The site on FliS, a flagellar secretion chaperone from Bacillota, posed a problem of mixed chemistry. Its helices presented leucine, isoleucine and phenylalanine side chains alongside acidic and neutral polar groups. An antibody had to cover that greasy surface without burying the polar groups unpaired.

Target sequence: MLTGTPHQQNAALNQYRNTAVQTAAPEKLLLMLYDGAIRFLQQAIKAIESKKPNEAHQNIVKAQNIIVELTVTLNMDYPISHNLKSLYDFFFQHLVQANIKKDAKMIEDIVELLSDLRKTWEEAARIAKSQSHSGGAAGV

Starting antibody Fv: VH: QVQLVQSGAEVKKPGASVKVSCKASGYGVRLRLINWVRQAPGQGLEWIGWIHLLIGETKYNEKFKGRVTMTRDTSISTAYMELSRLRSDDTAVYYCATDILGLGYGLAYWGQGTLVTVSS VL: DIQMTQSPSSLSASVGDRVTITCKASQNISNFLAWFQQKPGKAPKALIYSASNLQSGVPSRFSGSGSGTDFTLTISSLQPEDFATYYCQQVKSPPFTFGQGTKLEIK

Co-folded model of the target and the binder:
Amino acid sequence: MLTGTPHQQNAALNQYRNTAVQTAAPEKLLLMLYDGAIRFLQQAIKAIESKKPNEAHQNIVKAQNIIVELTVTLNMDYPISHNLKSLYDFFFQHLVQANIKKDAKMIEDIVELLSDLRKTWEEAARIAKSQSHSGGAAGV
Amino acid sequence: QVQLVQSGAEVKKPGASVKVSCKASGYGVRLRLINWVRQAPGQGLEWIGWIHLLIGETKYNEKFKGRVTMTRDTSISTAYMELSRLRSDDTAVYYCATDILGLGYGLAYWGQGTLVTVSS
Amino acid sequence: DIQMTQSPSSLSASVGDRVTITCKASQNISNFLAWFQQKPGKAPKALIYSASNLQSGVPSRFSGSGSGTDFTLTISSLQPEDFATYYCQQVKSPPFTFGQGTKLEIK
């Protein structure tokens, strides 16, 4: 006989724990993946602006590899994972087109979206931490 | 802070169509799933479907399949719901709503509602 | 489609009473259930997500419990502003169906 617990609301975060370095806190590991993808895309933008298309390609592919890792580790039993998969598929395909066109503005758009999504995970982690106390303390 | 602002009330005749808009503003609006929910007078809430504001992907309640179309305009962060072949029992307040994270956690933010009246 | 059945459909209570509203799903929805409060002429207001977690700004007198198919919303000490209609909604799989509602009236 199972009852709902606060840890179930963090299922997507727990899923991502299995894809990151085991020594870091779960929410920190997820945010490090987002930061890594953003850094690679920022390097791709610099490479395009410096007319270095091979370097831009390599950095876009590195960001796409992180997006694939985020995608394949989703637990699709959780409703949030369906929306996340749709977002990650969109990011991947948008980056394919940006790479073909060497279009820095398309990459900037994805950097902004990834940054917004990163902030969403920070807020989710804050809410979950404040509500997962054994003493029943109310969260922010 | 997330806000959803809907278009104004509509009066329609049976057989017509109506298109309701929902403009989203605030944090992360492009990432949002916009749900549509209606409530007939004195009745409960009925889920119609959702549209992903960025991607345009839709999911419809089968009850409305063939009569409902959801679209969006990403440049103005606006979702649209069009209901065709209106009947008198389509008279309702139509709401748009999204969750606190925009990712599917439940509907924390609601528009003000749009009354659609269908009368002969 | 997952059917959501609320009980009771209405009840009368006095300020200070403990009130319990139940919601039953036609199949297992784990904890993917939300609760809403609606006052006349207003949009619904979210109270509970994931069966038991309070939305921001919701008073601690509200609580949710349950998992699987049987869920409960409890108001531990009814206040005048709590007289409204309450809805549950499953968010496990589309169509994301609502219960028929429970109208809570002042005695």

Heavy and light chain residues carry the prefixes H: and L:, and target residues have none; numbering is sequential along each chain. All structures and binding changes here were computational predictions, not observations.

At the start, H:L31, H:L54, H:I55 and H:L103 covered the hydrophobic helical surface, H:R30 paired with D109 and E112, and the light chain reached Y78, P79 and Q131. Each step was made on the working design, the best so far, and compared with it.

## Step 1: H:Y105

Our calculations indicated that H:Y105->L was about neutral toward complex formation. The CDR-H3 tyrosine had rested against I80, whereas the leucine found no stable partner in a shifted pose. The ring's contact seemed dispensable, but the mutation was not kept.

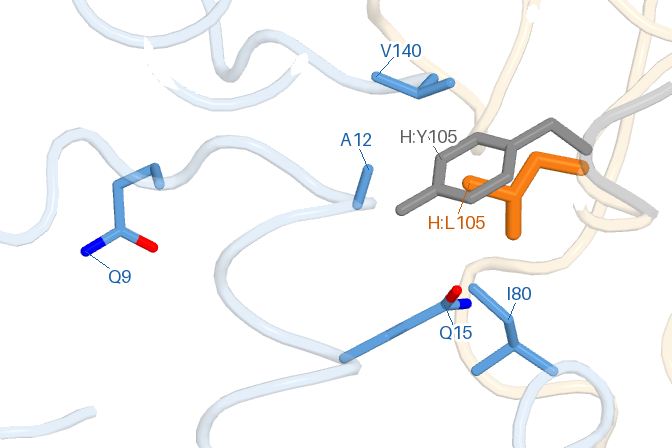
H:Y105->L near I80 and V140, with the old side chain gray, the new one orange and target residues blue. Here and below, any dashes link polar atoms that lie close in one sampled model; the description keeps to bonds found in a majority of the models.

## Step 2: L:N53

L:N53->S was expected to come out level with the working design. Both small polar side chains only grazed Q131 from CDR-L2, so there was probably little to lose. The asparagine stayed.

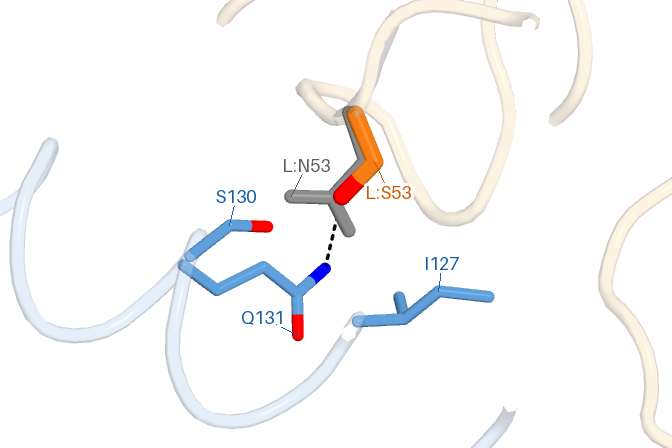
L:N53->S near I127, S130 and Q131, with the old binder laid onto the new pose.

## Step 3: H:L33, L:S30 and L:Y49

Together, H:L33->G, L:S30->Y and L:Y49->W were predicted to weaken binding greatly, and were discarded. H:L33 had lain against N83, L:Y49 had hydrogen-bonded to Q131, and L:S30 had no regular partner. Glycine removed a packing side chain and tryptophan a hydroxyl, but the variant could not be placed reliably, leaving the cause unresolved.

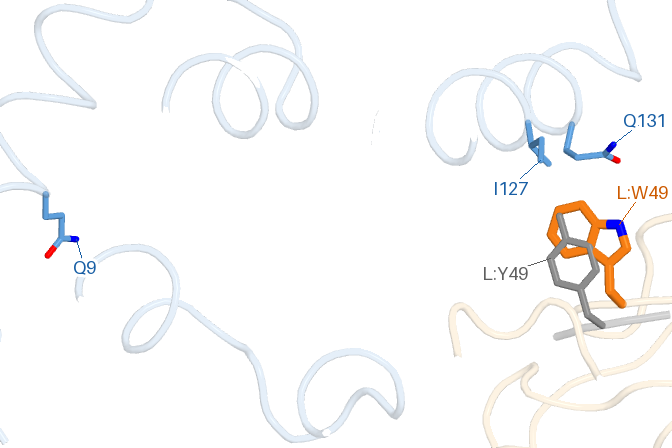
L:Y49->W with Q9, I127 and Q131.

## Step 4: H:H52, L:L54 and L:V91

The variant with H:H52->E, L:L54->Q and L:V91->Y was computed to bind far more weakly and was dropped. The histidine had hydrogen-bonded to N83 and touched L87, the L:L54 backbone had bonded to Q131, and L:V91 had brushed P79. A carboxylate beside L87 might have been costly, though no trustworthy pose emerged to support that idea.

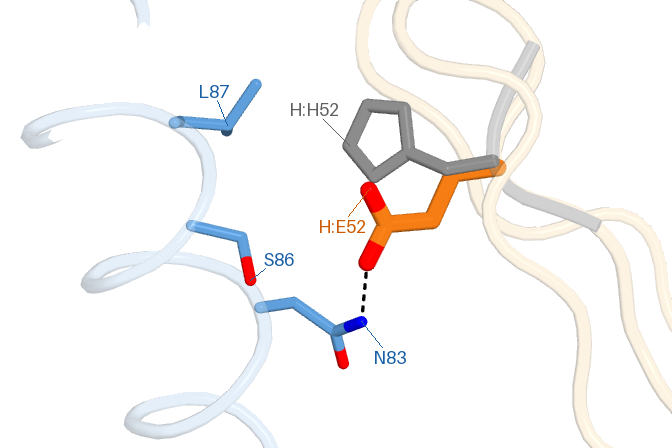
H:H52->E with N83, S86 and L87.

## Step 5: H:Y27, H:Y105 and L:L54

For H:Y27->M, H:Y105->R and L:L54->W, the predicted consequence was a loss, so none was kept. Methionine retained contact with K119 but gave up the tyrosine's packing and hydrogen bonding to the backbone at D116 and T120. Arginine left I80 and only skimmed I127, and the shifted pose broke the H:R30 salt bridge to D109. These losses apparently outweighed the tryptophan's new contact with G135, made with the backbone bond to Q131 intact.

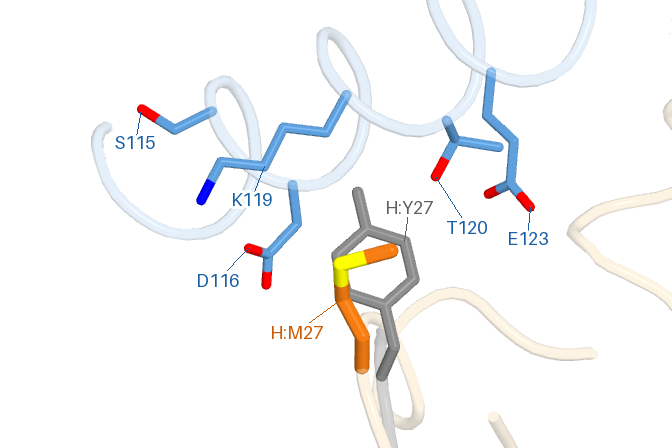
H:Y27->M with D116, K119, T120 and E123.

## Step 6: H:L103, H:Y105 and L:Y49

With H:L103->P, H:Y105->L and L:Y49->R, the modelled outcome was an improvement, and all three entered the working design. Proline lost the leucine's contacts with I80, L117 and T120 and its backbone bond to N83, while arginine lost the bond to Q131. However, the pose moved: H:L105 lay against I80, and H:L101 reached I80 and W121 and took over the backbone bond to N83. Proline restricts the backbone and may have reshaped CDR-H3, but its contribution was not isolated.

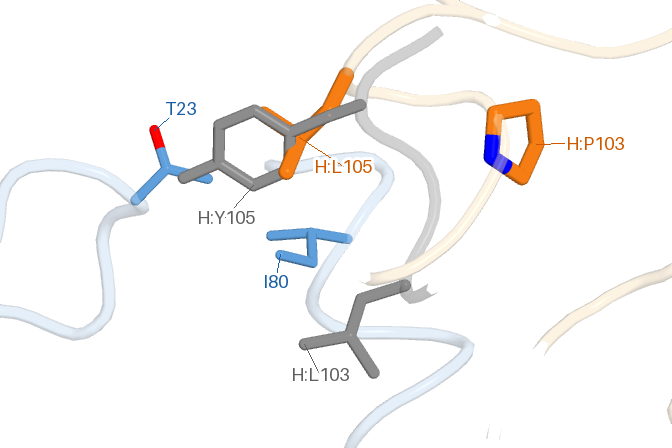
H:L103->P and H:Y105->L with T23 and I80, the old binder laid onto the new pose.

## Step 7: H:G28 and H:H52

The calculations indicated that H:G28->A with H:H52->Q favored complex formation, and both were carried forward. The added methyl turned a glancing contact with D116 into packing, and neighboring H:Y27 gained a hydrogen bond to the D116 backbone. Glutamine, however, only brushed N83 and L87, giving up the histidine's hydrogen bond, and H:L101 left W121. The contacts did not settle which mutation helped.

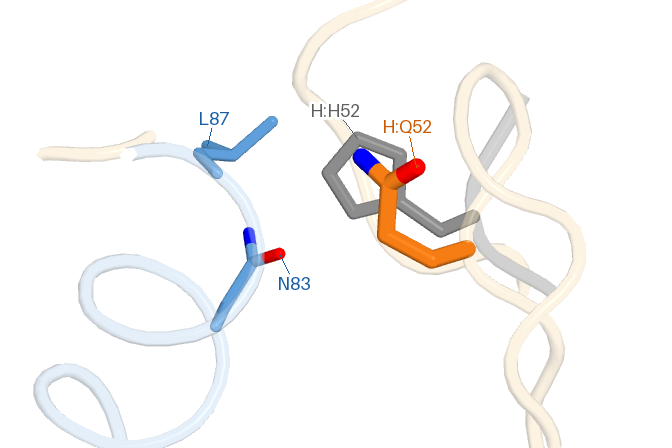
H:H52->Q with N83 and L87.

## Step 8: H:R30 and L:F32

H:R30->K with L:F32->L was expected to fall behind the working design, and was set aside. Lysine kept the charge, yet lost the salt bridges to D109 and E112 and most contact with L113, perhaps lacking the reach and breadth of the guanidinium. Leucine only grazed P79, where the phenyl ring had met both Y78 and P79. In the shifted pose H:L54 also came off L113. Both seemingly conservative mutations had removed contacts.

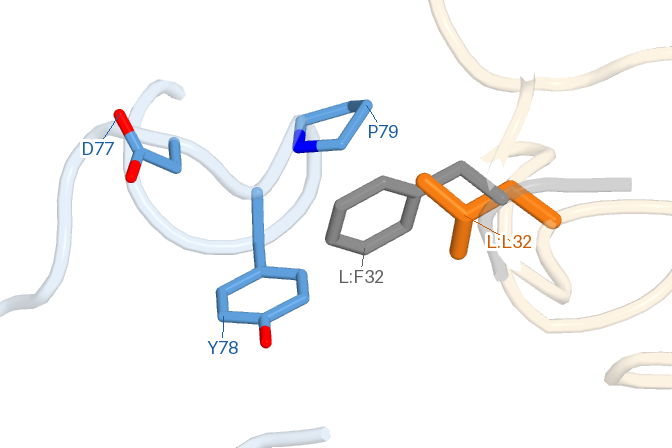
L:F32->L with D77, Y78 and P79.

## Step 9: H:L33

H:L33->I was predicted to improve binding and joined the working design. Both isomers sat against N83, and the pose shifted at the cost of a backbone bond from H:L31 to N83, so the local contacts did not explain the gain. Branching nearer the backbone may have seated the loops differently.

In this design H:P103 lay against I80, L84, L117 and T120 and bonded through its backbone to N83, while H:L101 met T120 and A124. The light chain engaged the target's C-terminal tail.

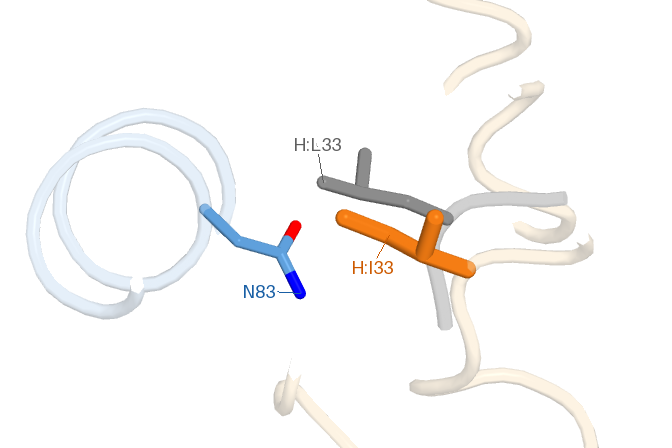
H:L33->I beside N83.

## Step 10: H:Y27, L:S50 and L:N53

The variant carrying H:Y27->W, L:S50->V and L:N53->V was computed to bind more weakly and was not retained. Tryptophan extended the contact at K119 to D116 and T120, but the valines could not replace the hydrogen bonds from L:S50 to the G139 backbone and from L:N53 to Q131 and the A137 backbone. As the pose moved, H:P103 lost N83 and L84, and H:L101 exchanged A124 for I80. Extra packing, including L:R49 against I127, apparently did not compensate.

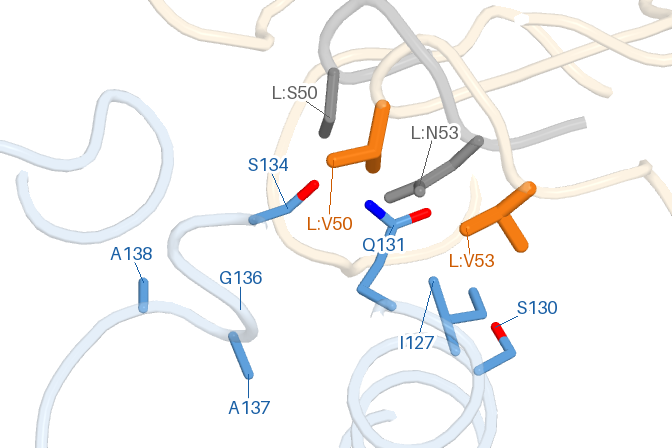
L:N53->V and L:S50->V with Q131, G136, A137 and A138.

## Step 11: H:L31, L:S52 and L:V91

The predicted consequence of H:L31->Q, L:S52->A and L:V91->R was a loss, and the working design stood. H:L31 had nestled against L87, D116 and L117; glutamine instead met L113 and bonded to its backbone, plausibly a poor trade for burying hydrophobic surface. Arginine abandoned V140, and alanine lost a faint contact with the tail. In the altered pose H:L101 reached W121, but the H:R30 bridge to D109 and the L:N53 bond to Q131 disappeared.

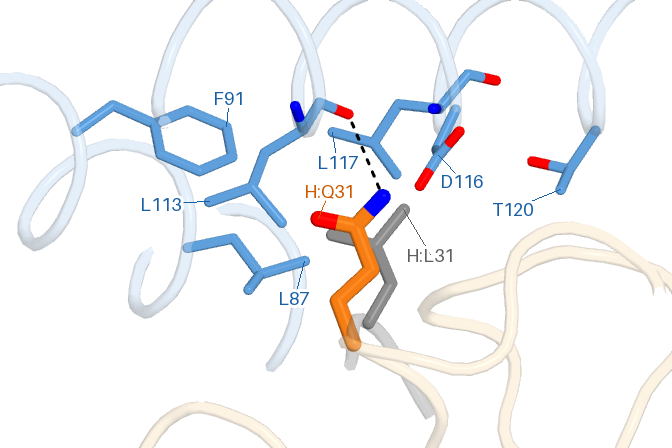
H:L31->Q with L87, L113, D116 and L117.

## Step 12: H:I33, H:L105 and L:L54

With H:I33->Y, H:L105->V and L:L54->F, the modelled outcome was a steep decline, so all were discarded. Tyrosine still met N83, phenylalanine kept the backbone bond to Q131, and position H:105 moved from P79 to I80. The larger change was in the shifted CDR-H3: H:P103 lost L84 and ceded its N83 bond to H:L101, which left A124 for I80. The bulky ring at H:33 might have displaced the loop, though it was not tested alone.

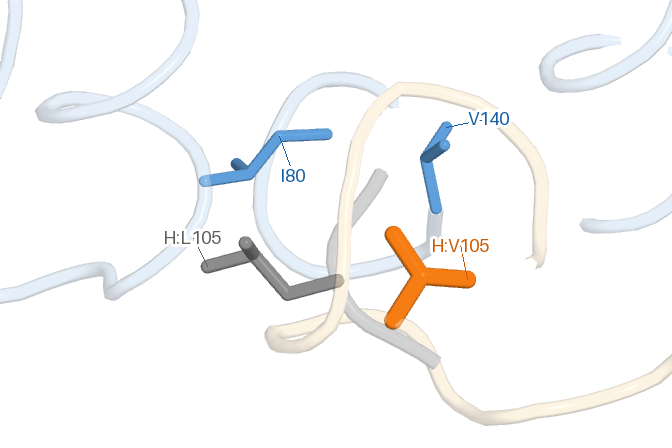
H:L105->V with I80 and V140, the old binder laid onto the new pose.

## Step 13: L:F32, L:R49 and L:S50

Our calculations indicated that L:F32->W, L:R49->N and L:S50->E strongly disfavored complex formation, and none was kept. Tryptophan held Y78 and P79 but lost V140, asparagine gave up the arginine's light touch on G139 and V140, and glutamate lost the serine's bond to the G139 backbone. The pose also changed, pulling H:P103 from N83 and L84 and H:L101 from A124. Releasing the tail and unseating CDR-H3 could both have contributed.

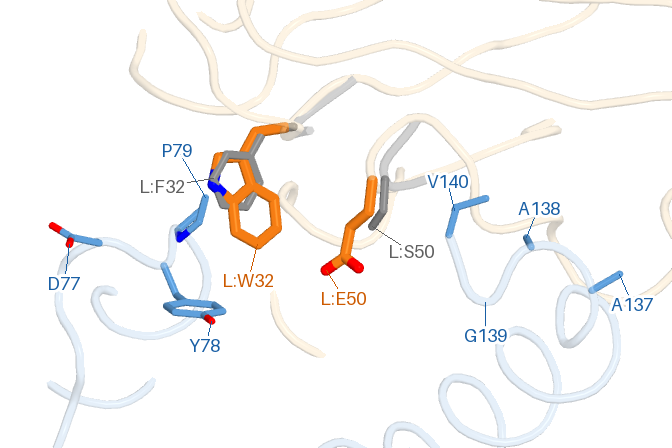
L:F32->W and L:S50->E with Y78, P79, G139 and V140.

## Step 14: L:N53

L:N53->S, now tried on the newer working design, was expected to come out about level. This time the asparagine had hydrogen bonds to lose, to Q131 and the A137 backbone, and serine merely brushed Q131. Those bonds probably added little net stability, as often happens where water competes. The asparagine remained.

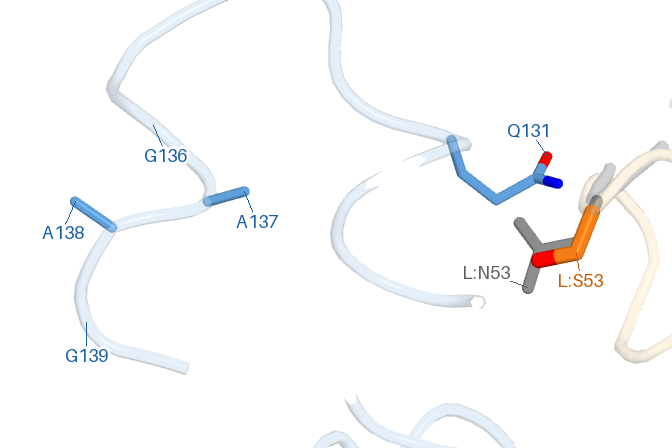
L:N53->S with Q131 and A137.

## Step 15: H:I33, L:N53 and L:V91

H:I33->D, L:N53->T and L:V91->I were predicted to weaken binding sharply and were dropped. Aspartate hydrogen-bonded to N83, threonine lost the bonds to Q131 and A137, and isoleucine came off V140. In the new pose H:Y27 gained D116, but H:P103 lost N83 and L84, and H:L101 lost A124. Since serine had shed the same L:N53 bonds harmlessly, suspicion fell more on the charge at H:33 or the added bulk at L:91.

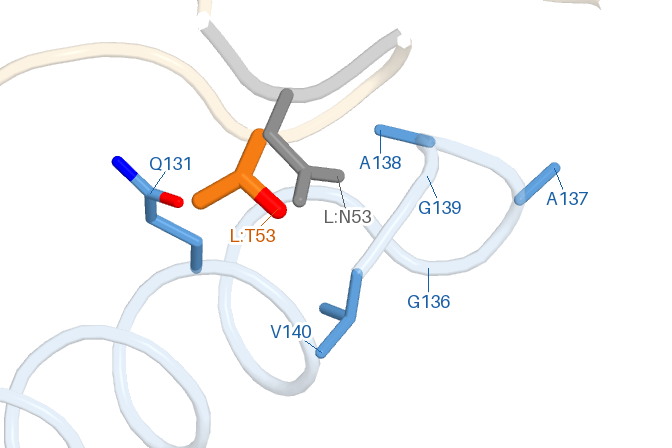
L:N53->T with Q131, A137 and V140.

## Step 16: H:G102

The H:G102->R variant was computed to bind far more weakly, so the glycine stayed. It had only skimmed T120, while arginine reached A124. However, the pose shifted, H:L101 lost that same A124, and H:P103 lost L84 and its bond to N83. This lone mutation suggested that CDR-H3 needed glycine's small size or backbone freedom to seat its neighbors.

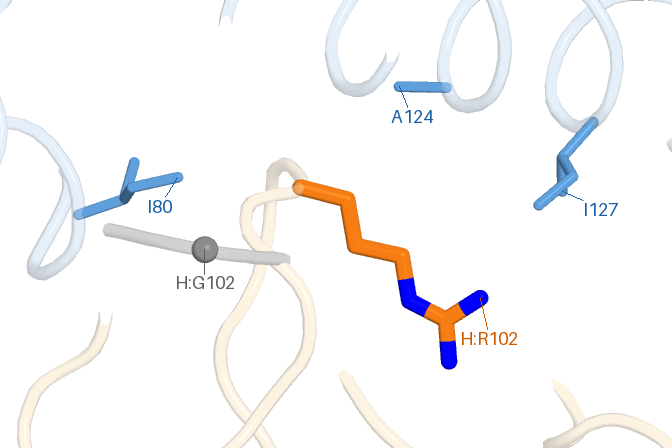
H:G102->R with I80, A124 and I127, the old binder laid onto the new pose.

## Step 17: H:A28, H:L105 and L:N53

For H:A28->G, H:L105->I and L:N53->S, the predicted consequence was essentially no difference, and they were not adopted. By now the alanine only grazed D116 and T120, so glycine gave up little. Isoleucine met P79 as leucine had, and serine again shed the asparagine's hydrogen bonds. These positions seemed tolerant of modest changes.

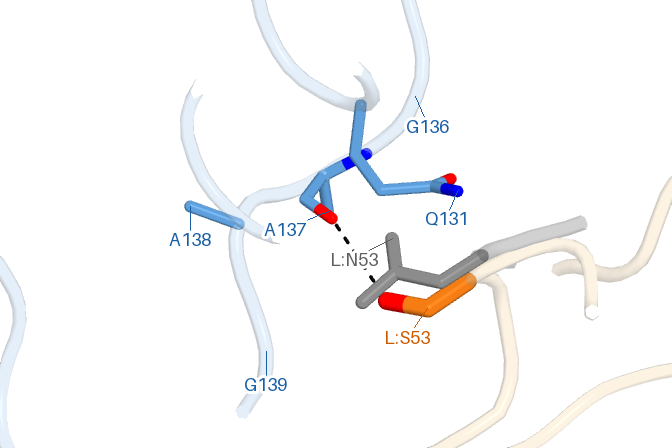
L:N53->S with Q131, A137 and G139.

## What this target wants

The best design was the one reached in step 9, carrying H:G28->A, H:L33->I, H:H52->Q, H:L103->P, H:Y105->L and L:Y49->R. It had a confidently modelled interface and was predicted to bind far better than the start.

Final sequence: VH: QVQLVQSGAEVKKPGASVKVSCKASGYAVRLRIINWVRQAPGQGLEWIGWIQLLIGETKYNEKFKGRVTMTRDTSISTAYMELSRLRSDDTAVYYCATDILGPGLGLAYWGQGTLVTVSS VL: DIQMTQSPSSLSASVGDRVTITCKASQNISNFLAWFQQKPGKAPKALIRSASNLQSGVPSRFSGSGSGTDFTLTISSLQPEDFATYYCQQVKSPPFTFGQGTKLEIK

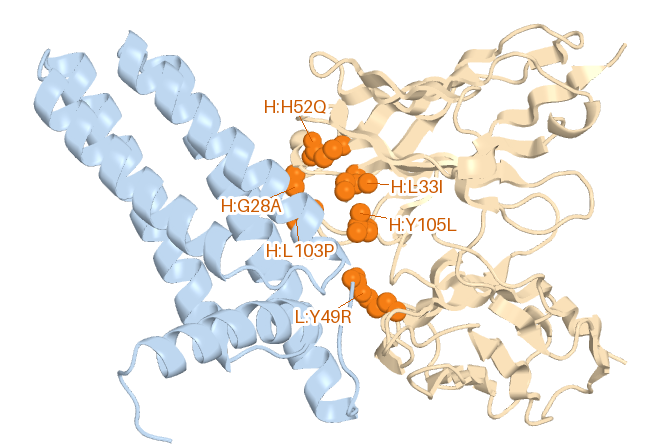
The whole final complex, with the target pale blue, the binder pale orange and side chains that differ from the start as orange spheres.

The predictions favored a nonpolar center: H:L31, H:L54 and H:I55 over L87, F90, L113 and L117, and the H:L101, H:G102, H:P103 turn against I80, L84, T120 and A124, with a backbone bond to N83. The clearest single-mutation evidence was for isoleucine at H:33 and glycine over arginine at H:102.

At the edges, the favored design had arginine at H:30 for D109 and E112, H:E57 bonded to S86, H:Y27 against K119 and an aliphatic H:105 against P79. L:F32 covered Y78 and P79, and held the tail together with L:V91 and the small polar L:S50. Support for these choices came from contacts or grouped mutations and was less certain. L:53 accepted either asparagine or serine.

The predictions argued against a large charged residue at H:102 and, more tentatively, against glycine, tyrosine or aspartate at H:33, a polar H:31, lysine at H:30 and larger residues at L:91. They did not favor new contacts that came at the price of pulling H:P103 away from N83 and L84.